Mutating an antibody Fv against an anti-anti-sigma factor

The target is an anti-anti-sigma factor from Betaproteobacteria: MPVSEKTRDGGKVLCINGGMTIFEAVELREQLSAALTAAPERLAVDLSGVEEIDTAGTQLLIALKRQAAKEGKALEYCLHSAAVLGVIDLLNLAGALGDPVLVASAG

The starting Fv, with its heavy and light chains each numbered sequentially, is: VH: EVQLVQSGAEVKKPGESLRISCKGSGYNFTDGEMEWVRQMPGKGLEWMGDIIPEYGVTTYSPSFQGHVTISADKSISTAYLQWSSLKASDTAMYYCARLKYNRYEMGAYWGQGTLVTVSS VL: DIVMTQTPLSLPVTPGEPASISCKSSQSLEYKSNGINMLTWYLQKPGQSPQLLIYWASNRASGVPDRFSGSGSGTDFTLKISRVEAEDVGVYYCQNGKGIIYTFGQGTKLEIK

Predicted complex (target, then binder):
């Protein structure tokens, strides 16, 4: 399940499509962590394409925010799928992630 | 080798506090999650909740929300299950468990259990 | 929240005969992205911690004899023992592994009659 790119307001946005589960987590972590390290000041990640998420995917979202803080970079989760919103609600994570929670229009 | 070693059996009175522990070794403790499972005498397994130790993220079964606290100290690779005021109905065996995955297989590692007895 | 329902709850068997345990979930345990059903079977022998038997509905864990098999998908799952042996006595549990809340079934106590 690939990470893809799009442009928004002249900046790069990484899009995650498909699963953020234990089955994708290692590869997603490698790709997203590297992208965050390579970013000069900021990285935006669009989660509207995330169809399935489990504890491993949730852990990854939090780990990337921690990495961004350690590297002095701004990481934004700019859209959220229904699956991601469900996890955020259940775990009361909206404050911990620090982004506005925006419902993706039908993907 | 992955090992989960739990703290010893406890005998307590209602109203007392208690914290039991589960120390992990043989793996990166901050990689993944630790689960807690209750088994009341003569009863089945009940999933209580889990914690992602790296970030302190917890999930509780609705049956246990507000009744226990799950926590971890990643500096000593230890997860905890805690009550602020024990009840007789908390008498049970408590297990910690960690699941290990890759894309080809899964393994499961369980602690030996901690028997908690709460009686007046 | 996913409810896991096992039947039967008690299963007396004669050694050498087959046994079958049903587990039904209130929601599909299948991840669409890879087709994997997140259903786990455990055996808890008397006086012991649970031990993994079957993961992802049908995969035997390391060291588990081939007389144990798991099948099913979606919401309906079955554990079969082709020839029950005395060492198979204990309580069998299914568990949901999908999402973030991992509910157990009630357990099926397998006994020698």
């Amino acid at each position: 399940m690939p990470v893809s790119e799009k442009t928004r307001d002249g900046g790069k946005v990484l899009c995650i499509n498909g699963g953020m589960t234990i089955f994708e987590a290692v590869e997603l972590r490698e790709q997203l962590s590297a992208a965050l390290t390579a970013a000069p000041e900021r990285l935006a990640v669009d989660l509207s394409g995330v169809e399935e998420i489990d504890t491993a995917g949730t852990q990854l979202l939090i780990a990337l925010k921690r990495q961004a803080a350690k590297e002095g970079k701004a990481l934004e989760y700019c859209l959220h799928s229904a699956a991601v919103l469900g996890v955020i609600d259940l775990l009361n994570l909206a404050g911990a992630l620090g982004d506005p929670v925006l419902v993706a229009s039908a993907g | 080798e992955v090992q989960l070693v739990q703290s010893g059996a406890e005998v307590k009175k209602p109203g007392e506090s208690l914290r039991i522990s589960c120390k992990g070794s043989g793996y990166n403790f901050t990689d993944g999650e630790m689960e807690w499972v209750r088994q009341m005498p003569g009863k089945g397994l009940e999933w209580m909740g889990d914690i992602i130790p790296e970030y302190g993220v917890t999930t509780y079964s609705p049956s246990f929300q507000g009744h226990v606290t799950i926590s971890a100290d990643k500096s000593i690779s230890t997860a905890y299950l805690q009550w602020s005021s024990l009840k007789a109905s908390d008498t049970a065996m408590y297990y910690c468990a960690r699941l290990k995955y890759n894309r080809y297989e899964m393994g499961a590692y369980w602690g030996q259990g901690t028997l908690v007895t709460v009686s007046s | 929240d996913i409810v896991m329902t096992q039947t039967p709850l008690s299963l007396p068997v004669t050694p050498g005969e087959p046994a079958s345990i049903s587990c039904k979930s209130s929601q599909s345990l299948e991840y669409k992205s890879n087709g994997i059903n997140m259903l786990t079977w455990y055996l808890q022998k008397p006086g012991q911690s649970p031990q993994l038997l079957i993961y992802w509905a049908s995969n035997r864990a390391s060291g588990v004899p081939d007389r144990f098999s798991g099948s099913g998908s979606g919401t309906d799952f079955t554990l079969k023992i082709s020839r029950v042996e005395a060492e198979d006595v204990g309580v069998y549990y299914c568990q949901n592994g999908k999402g973030i809340i991992y509910t157990f079934g009630q357990g099926t106590k397998l006994e020698i009659k």

Every structure here is modeled, and every verdict on binding is a prediction drawn from the modeled interface rather than a measurement.

Step 1 makes light Met38Leu in CDR-L1, and computed binding goes down sharply. In the starting design, the methionine lies against target Phe23; with leucine, the Fv cannot be placed reliably on the target. Both side chains are hydrophobic, so the difference may be one of shape, with slender, flexible methionine fitting where branched leucine does not. The starting design remains the incumbent.

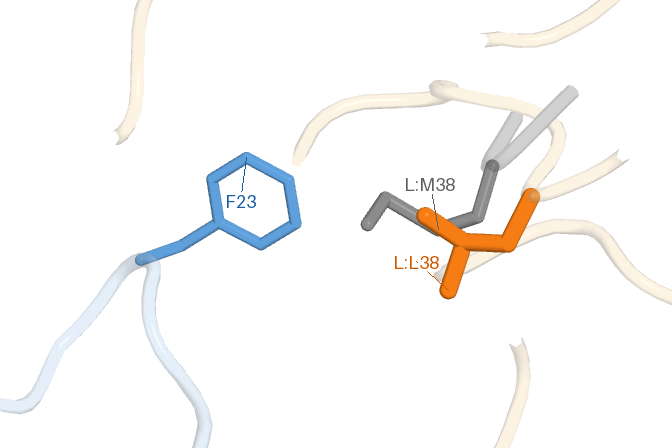
Light Met38Leu beside target Phe23, with the old side chain in gray, the new one in orange and the target in blue. Throughout, dashed lines are the polar contacts of just the one model drawn; the description keeps to bonds found in a majority of the models.

Step 2, heavy Gly107Tyr in CDR-H3, ranks about level with the incumbent. Neither glycine nor tyrosine keeps up any contact with the target. There seems to be room for a large ring here but nothing for it to engage, and the glycine stays.

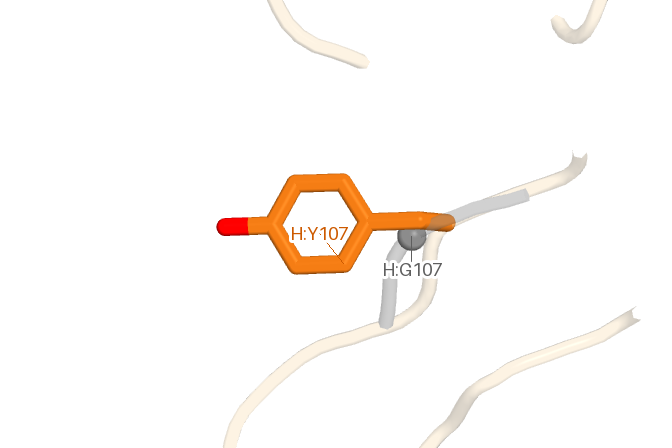
Heavy Gly107Tyr, with no target residue near enough to draw.

In step 3, heavy Glu54Phe in CDR-H2 gives a poorer predicted binder. The glutamate forms a salt bridge with target Arg66, whereas phenylalanine rests against target Arg29, and neighboring heavy Tyr55 loses its own contact with Arg66. New hydrogen bonds involving the backbone join heavy Val57 to target Gln59 and light Gly99 to target Thr55, but they apparently do not make up for the charge pair. Glutamate is kept.

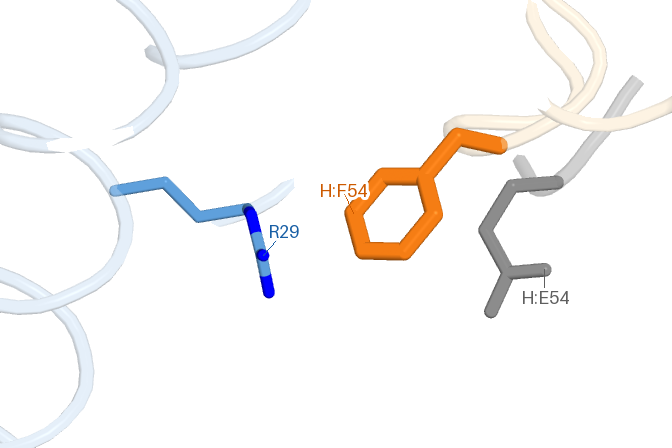
Heavy Glu54Phe near target Arg29, with the old binder laid onto the new pose.

Step 4 combines heavy Asn102Thr in CDR-H3 with light Asn34Ser and Ile36Val in CDR-L1, and the design ranks higher. Both light residues become smaller yet still touch target Phe23. Heavy Thr102 grazes target Ile22, where the asparagine has no lasting contact. Elsewhere, heavy Arg103 joins the group around target Phe23, and heavy Val57 leaves target Ile62. Trimming the side chains may let the loops close more snugly around the phenyl ring, though no single mutation can take the credit. All three pass into the new incumbent.

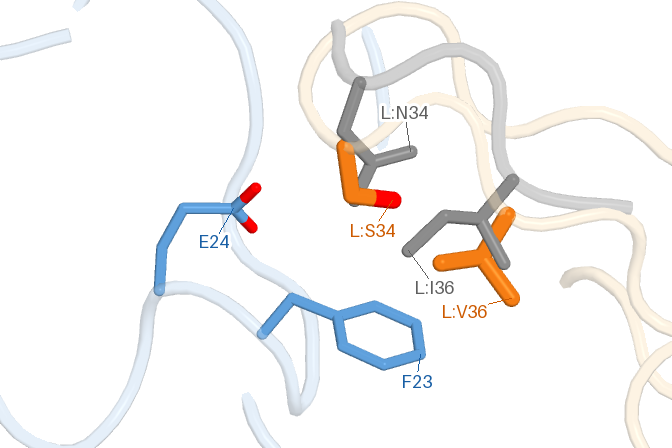
Light Asn34Ser and Ile36Val with target Phe23 and Glu24.

Light Tyr31Ala in CDR-L1, step 5, is expected to hurt badly. The tyrosine spans target Thr21, Phe23 and Glu52, and the alanine variant yields no trustworthy bound arrangement. A tyrosine's broad ring and polar tip suit such a mixed surface, and a methyl group presumably leaves most of it uncovered. The mutation is dropped.

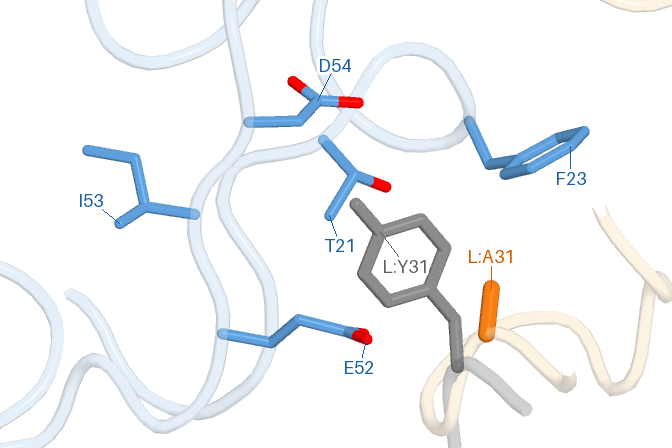
Light Tyr31Ala among target Thr21, Phe23, Glu52, Ile53 and Asp54.

Step 6 makes light Ile100Leu in CDR-L3, and computed binding is essentially unchanged. Isoleucine sits against target Asp54 and the hydrophobic patch of Val87, Leu90 and Leu91. Leucine covers the same residues and also reaches target Thr55. This site seems to accept an aliphatic side chain of this size with either branching pattern. The incumbent keeps its isoleucine.

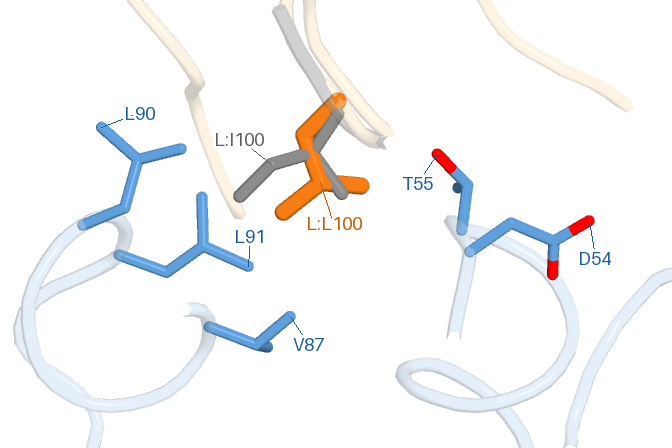
Light Ile100Leu with target Asp54, Thr55, Val87, Leu90 and Leu91.

With heavy Arg103Phe in CDR-H3, step 7 ranks lower. Both side chains lean on target Phe23, so the contacts alone do not explain the drop. Target Glu27 lies nearby, and one possibility is that arginine offers a favorable positive charge along with a stem for packing, while phenylalanine offers only packing. Arginine stays.

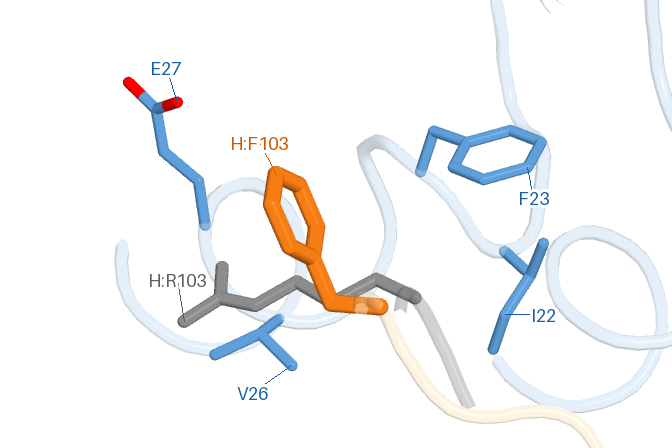
Heavy Arg103Phe with target Ile22, Phe23, Val26 and Glu27.

Step 8 is heavy Glu33Asp in CDR-H1, and computed binding goes down. Glutamate lies against target Thr55 and hydrogen-bonds to it; aspartate, a methylene shorter, bonds to target Gln59 instead. The salt bridge from heavy Glu54 to target Arg66 also disappears, as does a potentially repulsive approach of heavy Lys74 to that arginine. Since the mutation preserves charge, reach is probably what matters, and the longer acid is retained.

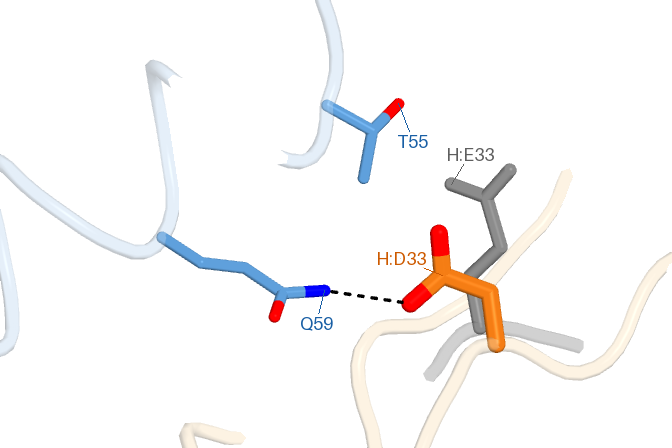
Heavy Glu33Asp with target Thr55 and Gln59.

Step 9 brings together heavy Glu54Ile and Val57Tyr in CDR-H2 and light Ser33Gly in CDR-L1, making a much poorer predicted binder. In the incumbent, heavy Glu54 holds target Arg66 by a salt bridge and a backbone hydrogen bond, heavy Val57 meets target Leu91 and Leu93, and light Ser33 hydrogen-bonds to target Glu24 and Glu52. The variant has no dependable placement. Losing the charge pair would fit step 3, but crowding by tyrosine or a loop loosened by glycine could also contribute. None is carried forward.

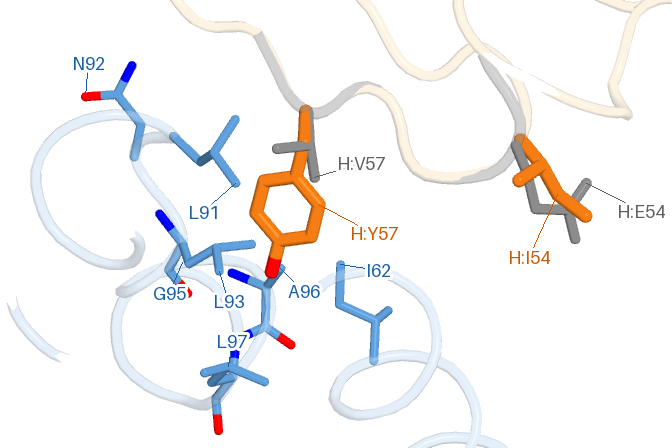
Heavy Val57Tyr and Glu54Ile, laid onto the earlier design's pose, with target residues including Ile62, Leu91 and Leu93.

Light Ser33Arg in CDR-L1, step 10, is expected to make little difference. The serine's hydrogen bonds to target Glu24 and Glu52 give way to an arginine contact with target Gly18, while light Lys32 settles against target Glu52. The arginine forms no salt bridge despite the acids around it. The serine's bonds therefore look replaceable, at least when other contacts appear, but the incumbent is unchanged.

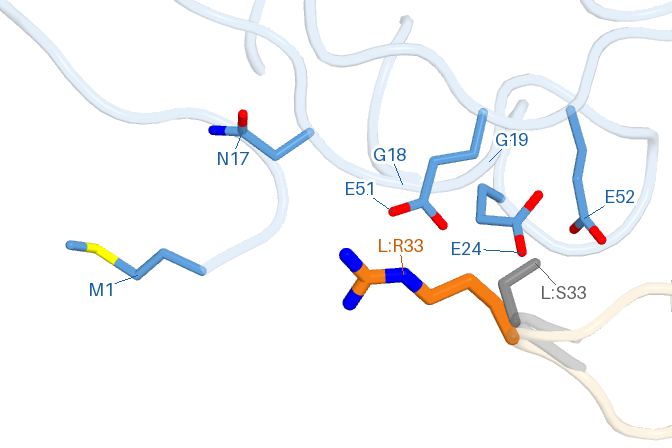
Light Ser33Arg with target residues including Gly18, Glu24 and Glu52.

Step 11 makes heavy Gly32Leu in CDR-H1, heavy Arg103Ile in CDR-H3 and light Met38Gln in CDR-L1, and it ranks far lower. The glycine has no regular partner on the target, but the arginine and methionine both touch target Phe23. No convincing complex emerges for the variant. Disturbing two neighbors of that ring is a plausible cause, given steps 1 and 7, although the effect of replacing glycine cannot be separated out. The set is discarded.

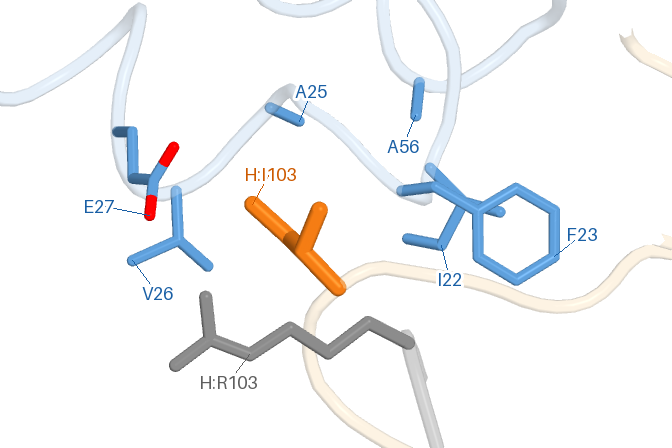
Heavy Arg103Ile, laid onto the earlier design's pose, with target residues including Ile22, Phe23, Val26 and Glu27.

In step 12, heavy Glu33Gly in CDR-H1, light Tyr31Asp in CDR-L1 and light Ile100Phe in CDR-L3 send computed binding steeply down. The original residues serve different patches of the target: glutamate at Thr55, tyrosine across Thr21, Phe23 and Glu52, and isoleucine on Asp54, Val87, Leu90 and Leu91. The variant's position is too uncertain to read contacts from. Glycine removes a hydrogen-bonding side chain, aspartate may repel target Glu52, and phenylalanine may be too bulky, so the blame cannot be assigned. The incumbent stands.

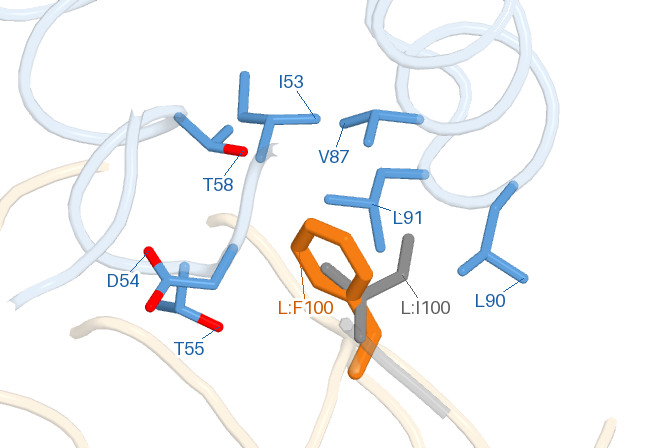
Light Ile100Phe with target residues including Asp54, Thr55, Val87, Leu90 and Leu91.

Step 13, light Ser34His in CDR-L1, is expected to hurt a great deal. Histidine keeps the serine's contact with target Phe23 and adds packing and a hydrogen bond with target Glu24. However, heavy Arg103 comes off target Phe23, and light Ser33 loses its backbone hydrogen bond to target Glu52. The larger side chain appears to gain its contacts at its neighbors' expense, and serine is kept.

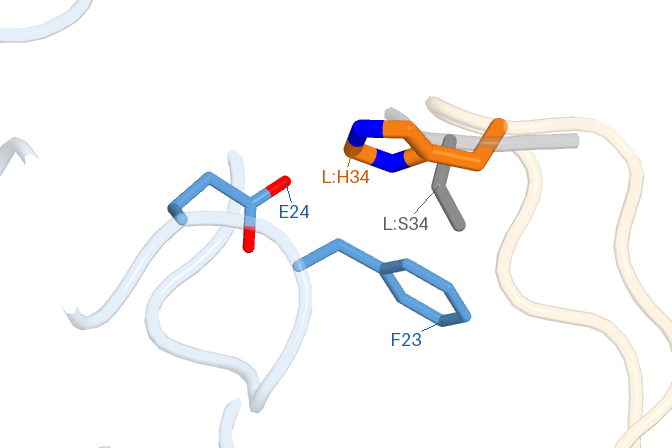
Light Ser34His beside target Phe23 and Glu24.

Step 14 introduces light Trp56Ile in CDR-L2, and the result is a poorer predicted binder. Tryptophan lies against target Phe23, while isoleucine makes no consistent contact, and the Fv shifts on the target. Heavy Tyr55 and Val57 rearrange their contacts, heavy Glu33 loses its hydrogen bond to target Thr55, and heavy Glu54 loses its salt bridge to target Arg66. The large indole may thus help set the orientation of both chains. It stays in the incumbent.

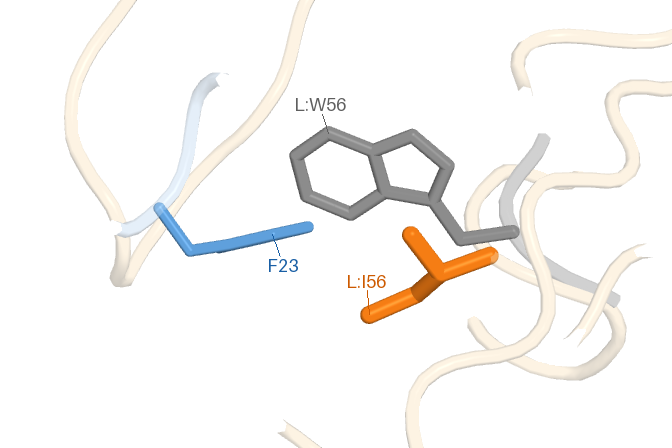
Light Trp56Ile with target Phe23.

Light Tyr31Ile in CDR-L1 ranks lower in step 15. Isoleucine still touches target Thr21 and Glu52 but misses Phe23. Around target Glu52, light Lys32 gains packing and light Lys98 a salt bridge, while light Ser33 loses its backbone hydrogen bond. Set beside the alanine of step 5, this suggests that hydrophobic bulk does part of the tyrosine's job, but that the ring is better at spanning the site. Tyrosine is retained.

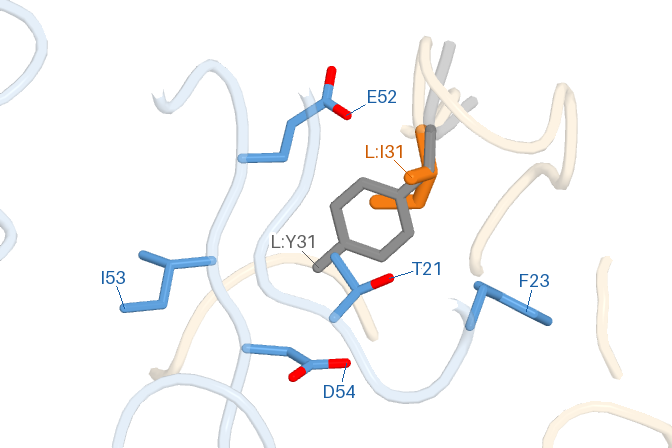
Light Tyr31Ile among target Thr21, Phe23, Glu52, Ile53 and Asp54.

Step 16 makes light Gly97Thr in CDR-L3, and computed binding goes up. Neither residue is in sustained contact with the target. Further along the loop, light Ile100 gains packing against target Thr55, and light Tyr102 gives up its hydrogen bond to the same residue. That exchange does not clearly explain the gain; threonine may act indirectly by restricting a backbone that glycine leaves flexible. This design becomes the incumbent.

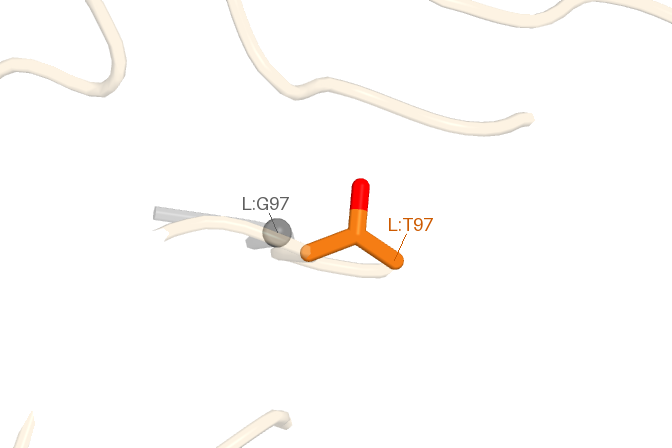
Light Gly97Thr, with no target residue near enough to draw.

Heavy Thr59Gly in CDR-H2, step 17, is expected to help. Threonine presses against target Leu91, whereas glycine only brushes target Leu90 and Leu91. Meanwhile, light Ile100 picks up packing against target Leu91, a contact also seen in earlier designs. Removing a partly polar, branched side chain may let this hydrophobic patch seat better against CDR-L3. The glycine is carried into the new incumbent.

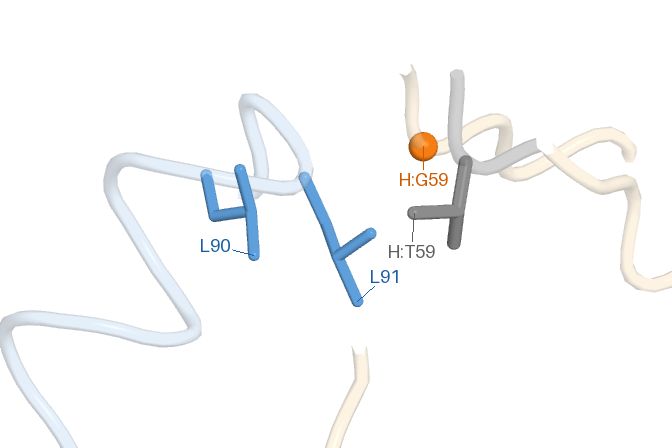
Heavy Thr59Gly beside target Leu90 and Leu91.

Step 18 combines heavy Met34Ile in CDR-H1, heavy Tyr101Phe in CDR-H3 and light Ile101Leu in CDR-L3, and it ranks much lower. Heavy residue 34 has no stable target contact in either form. Heavy Phe101 only skims target Ile22, which the tyrosine sits against, and light Leu101 keeps the contact with target Leu90. Light Tyr31 gains packing and a hydrogen bond with target Asp54, but the salt bridge from heavy Glu54 to target Arg66 is lost. That loss and the thinner contact at Ile22 may be responsible, though none of these conservative mutations is tested alone. None is kept.

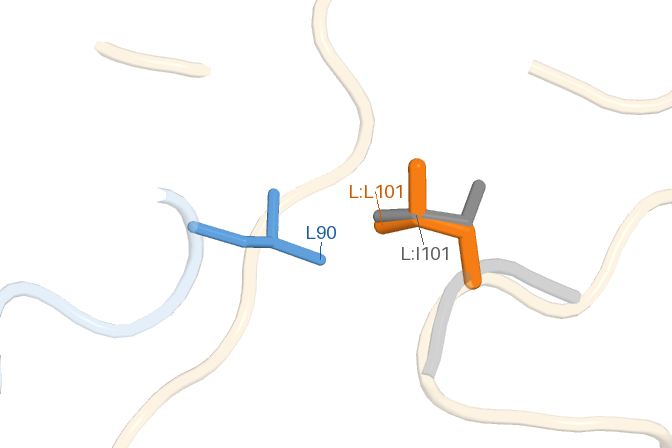
Light Ile101Leu beside target Leu90.

The best design overall is the incumbent from step 17, a far better predicted binder than the start, with a confidently modeled interface. It carries heavy Thr59Gly and Asn102Thr together with light Asn34Ser, Ile36Val and Gly97Thr.

Its sequence is: VH: EVQLVQSGAEVKKPGESLRISCKGSGYNFTDGEMEWVRQMPGKGLEWMGDIIPEYGVTGYSPSFQGHVTISADKSISTAYLQWSSLKASDTAMYYCARLKYTRYEMGAYWGQGTLVTVSS VL: DIVMTQTPLSLPVTPGEPASISCKSSQSLEYKSSGVNMLTWYLQKPGQSPQLLIYWASNRASGVPDRFSGSGSGTDFTLKISRVEAEDVGVYYCQNTKGIIYTFGQGTKLEIK

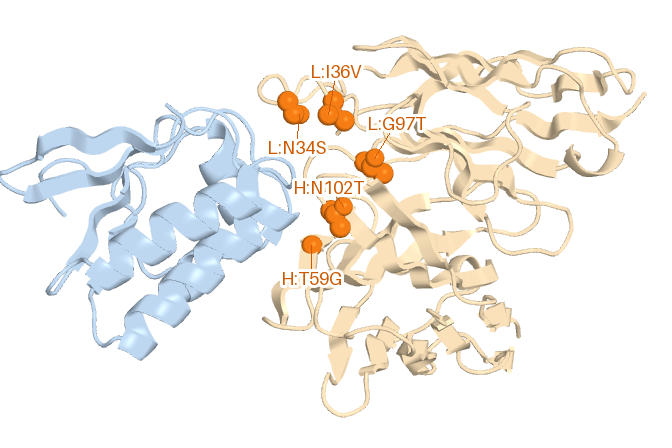
The whole final complex, with the target in pale blue, the binder in pale orange and the side chains that differ from the start as orange spheres.

Above all, the predictions favor a close-fitting enclosure for target Phe23: large aromatics at light 31 and 56, methionine at light 38, and compact residues, serine and valine, at light 34 and 36. Heavy Arg103 completes it, and in the final model also touches target Val26 and forms a salt bridge with target Glu27. Alongside, heavy Tyr101 covers target Ile22.

For the target's hydrophobic patch of Val87, Leu90, Leu91 and Leu93, the favored design offers aliphatic side chains at light 100 and 101 and heavy 57, with isoleucine and leucine about equal at light 100. Glycine is preferred to threonine at heavy 59, and threonine to glycine at light 97. The predictions also favor glutamate at heavy 33 to reach target Thr55 and at heavy 54 to pair with target Arg66, with heavy Ile52 and Tyr55 packing along the same stretch.

They disfavor shrinking the aromatics around target Phe23, putting leucine at light 38 or histidine at light 34, shortening the acid at heavy 33, and trading the charges at heavy 54 and 103 for hydrophobic groups. A new hydrogen bond or salt bridge is not in itself expected to help when it comes at the cost of these contacts.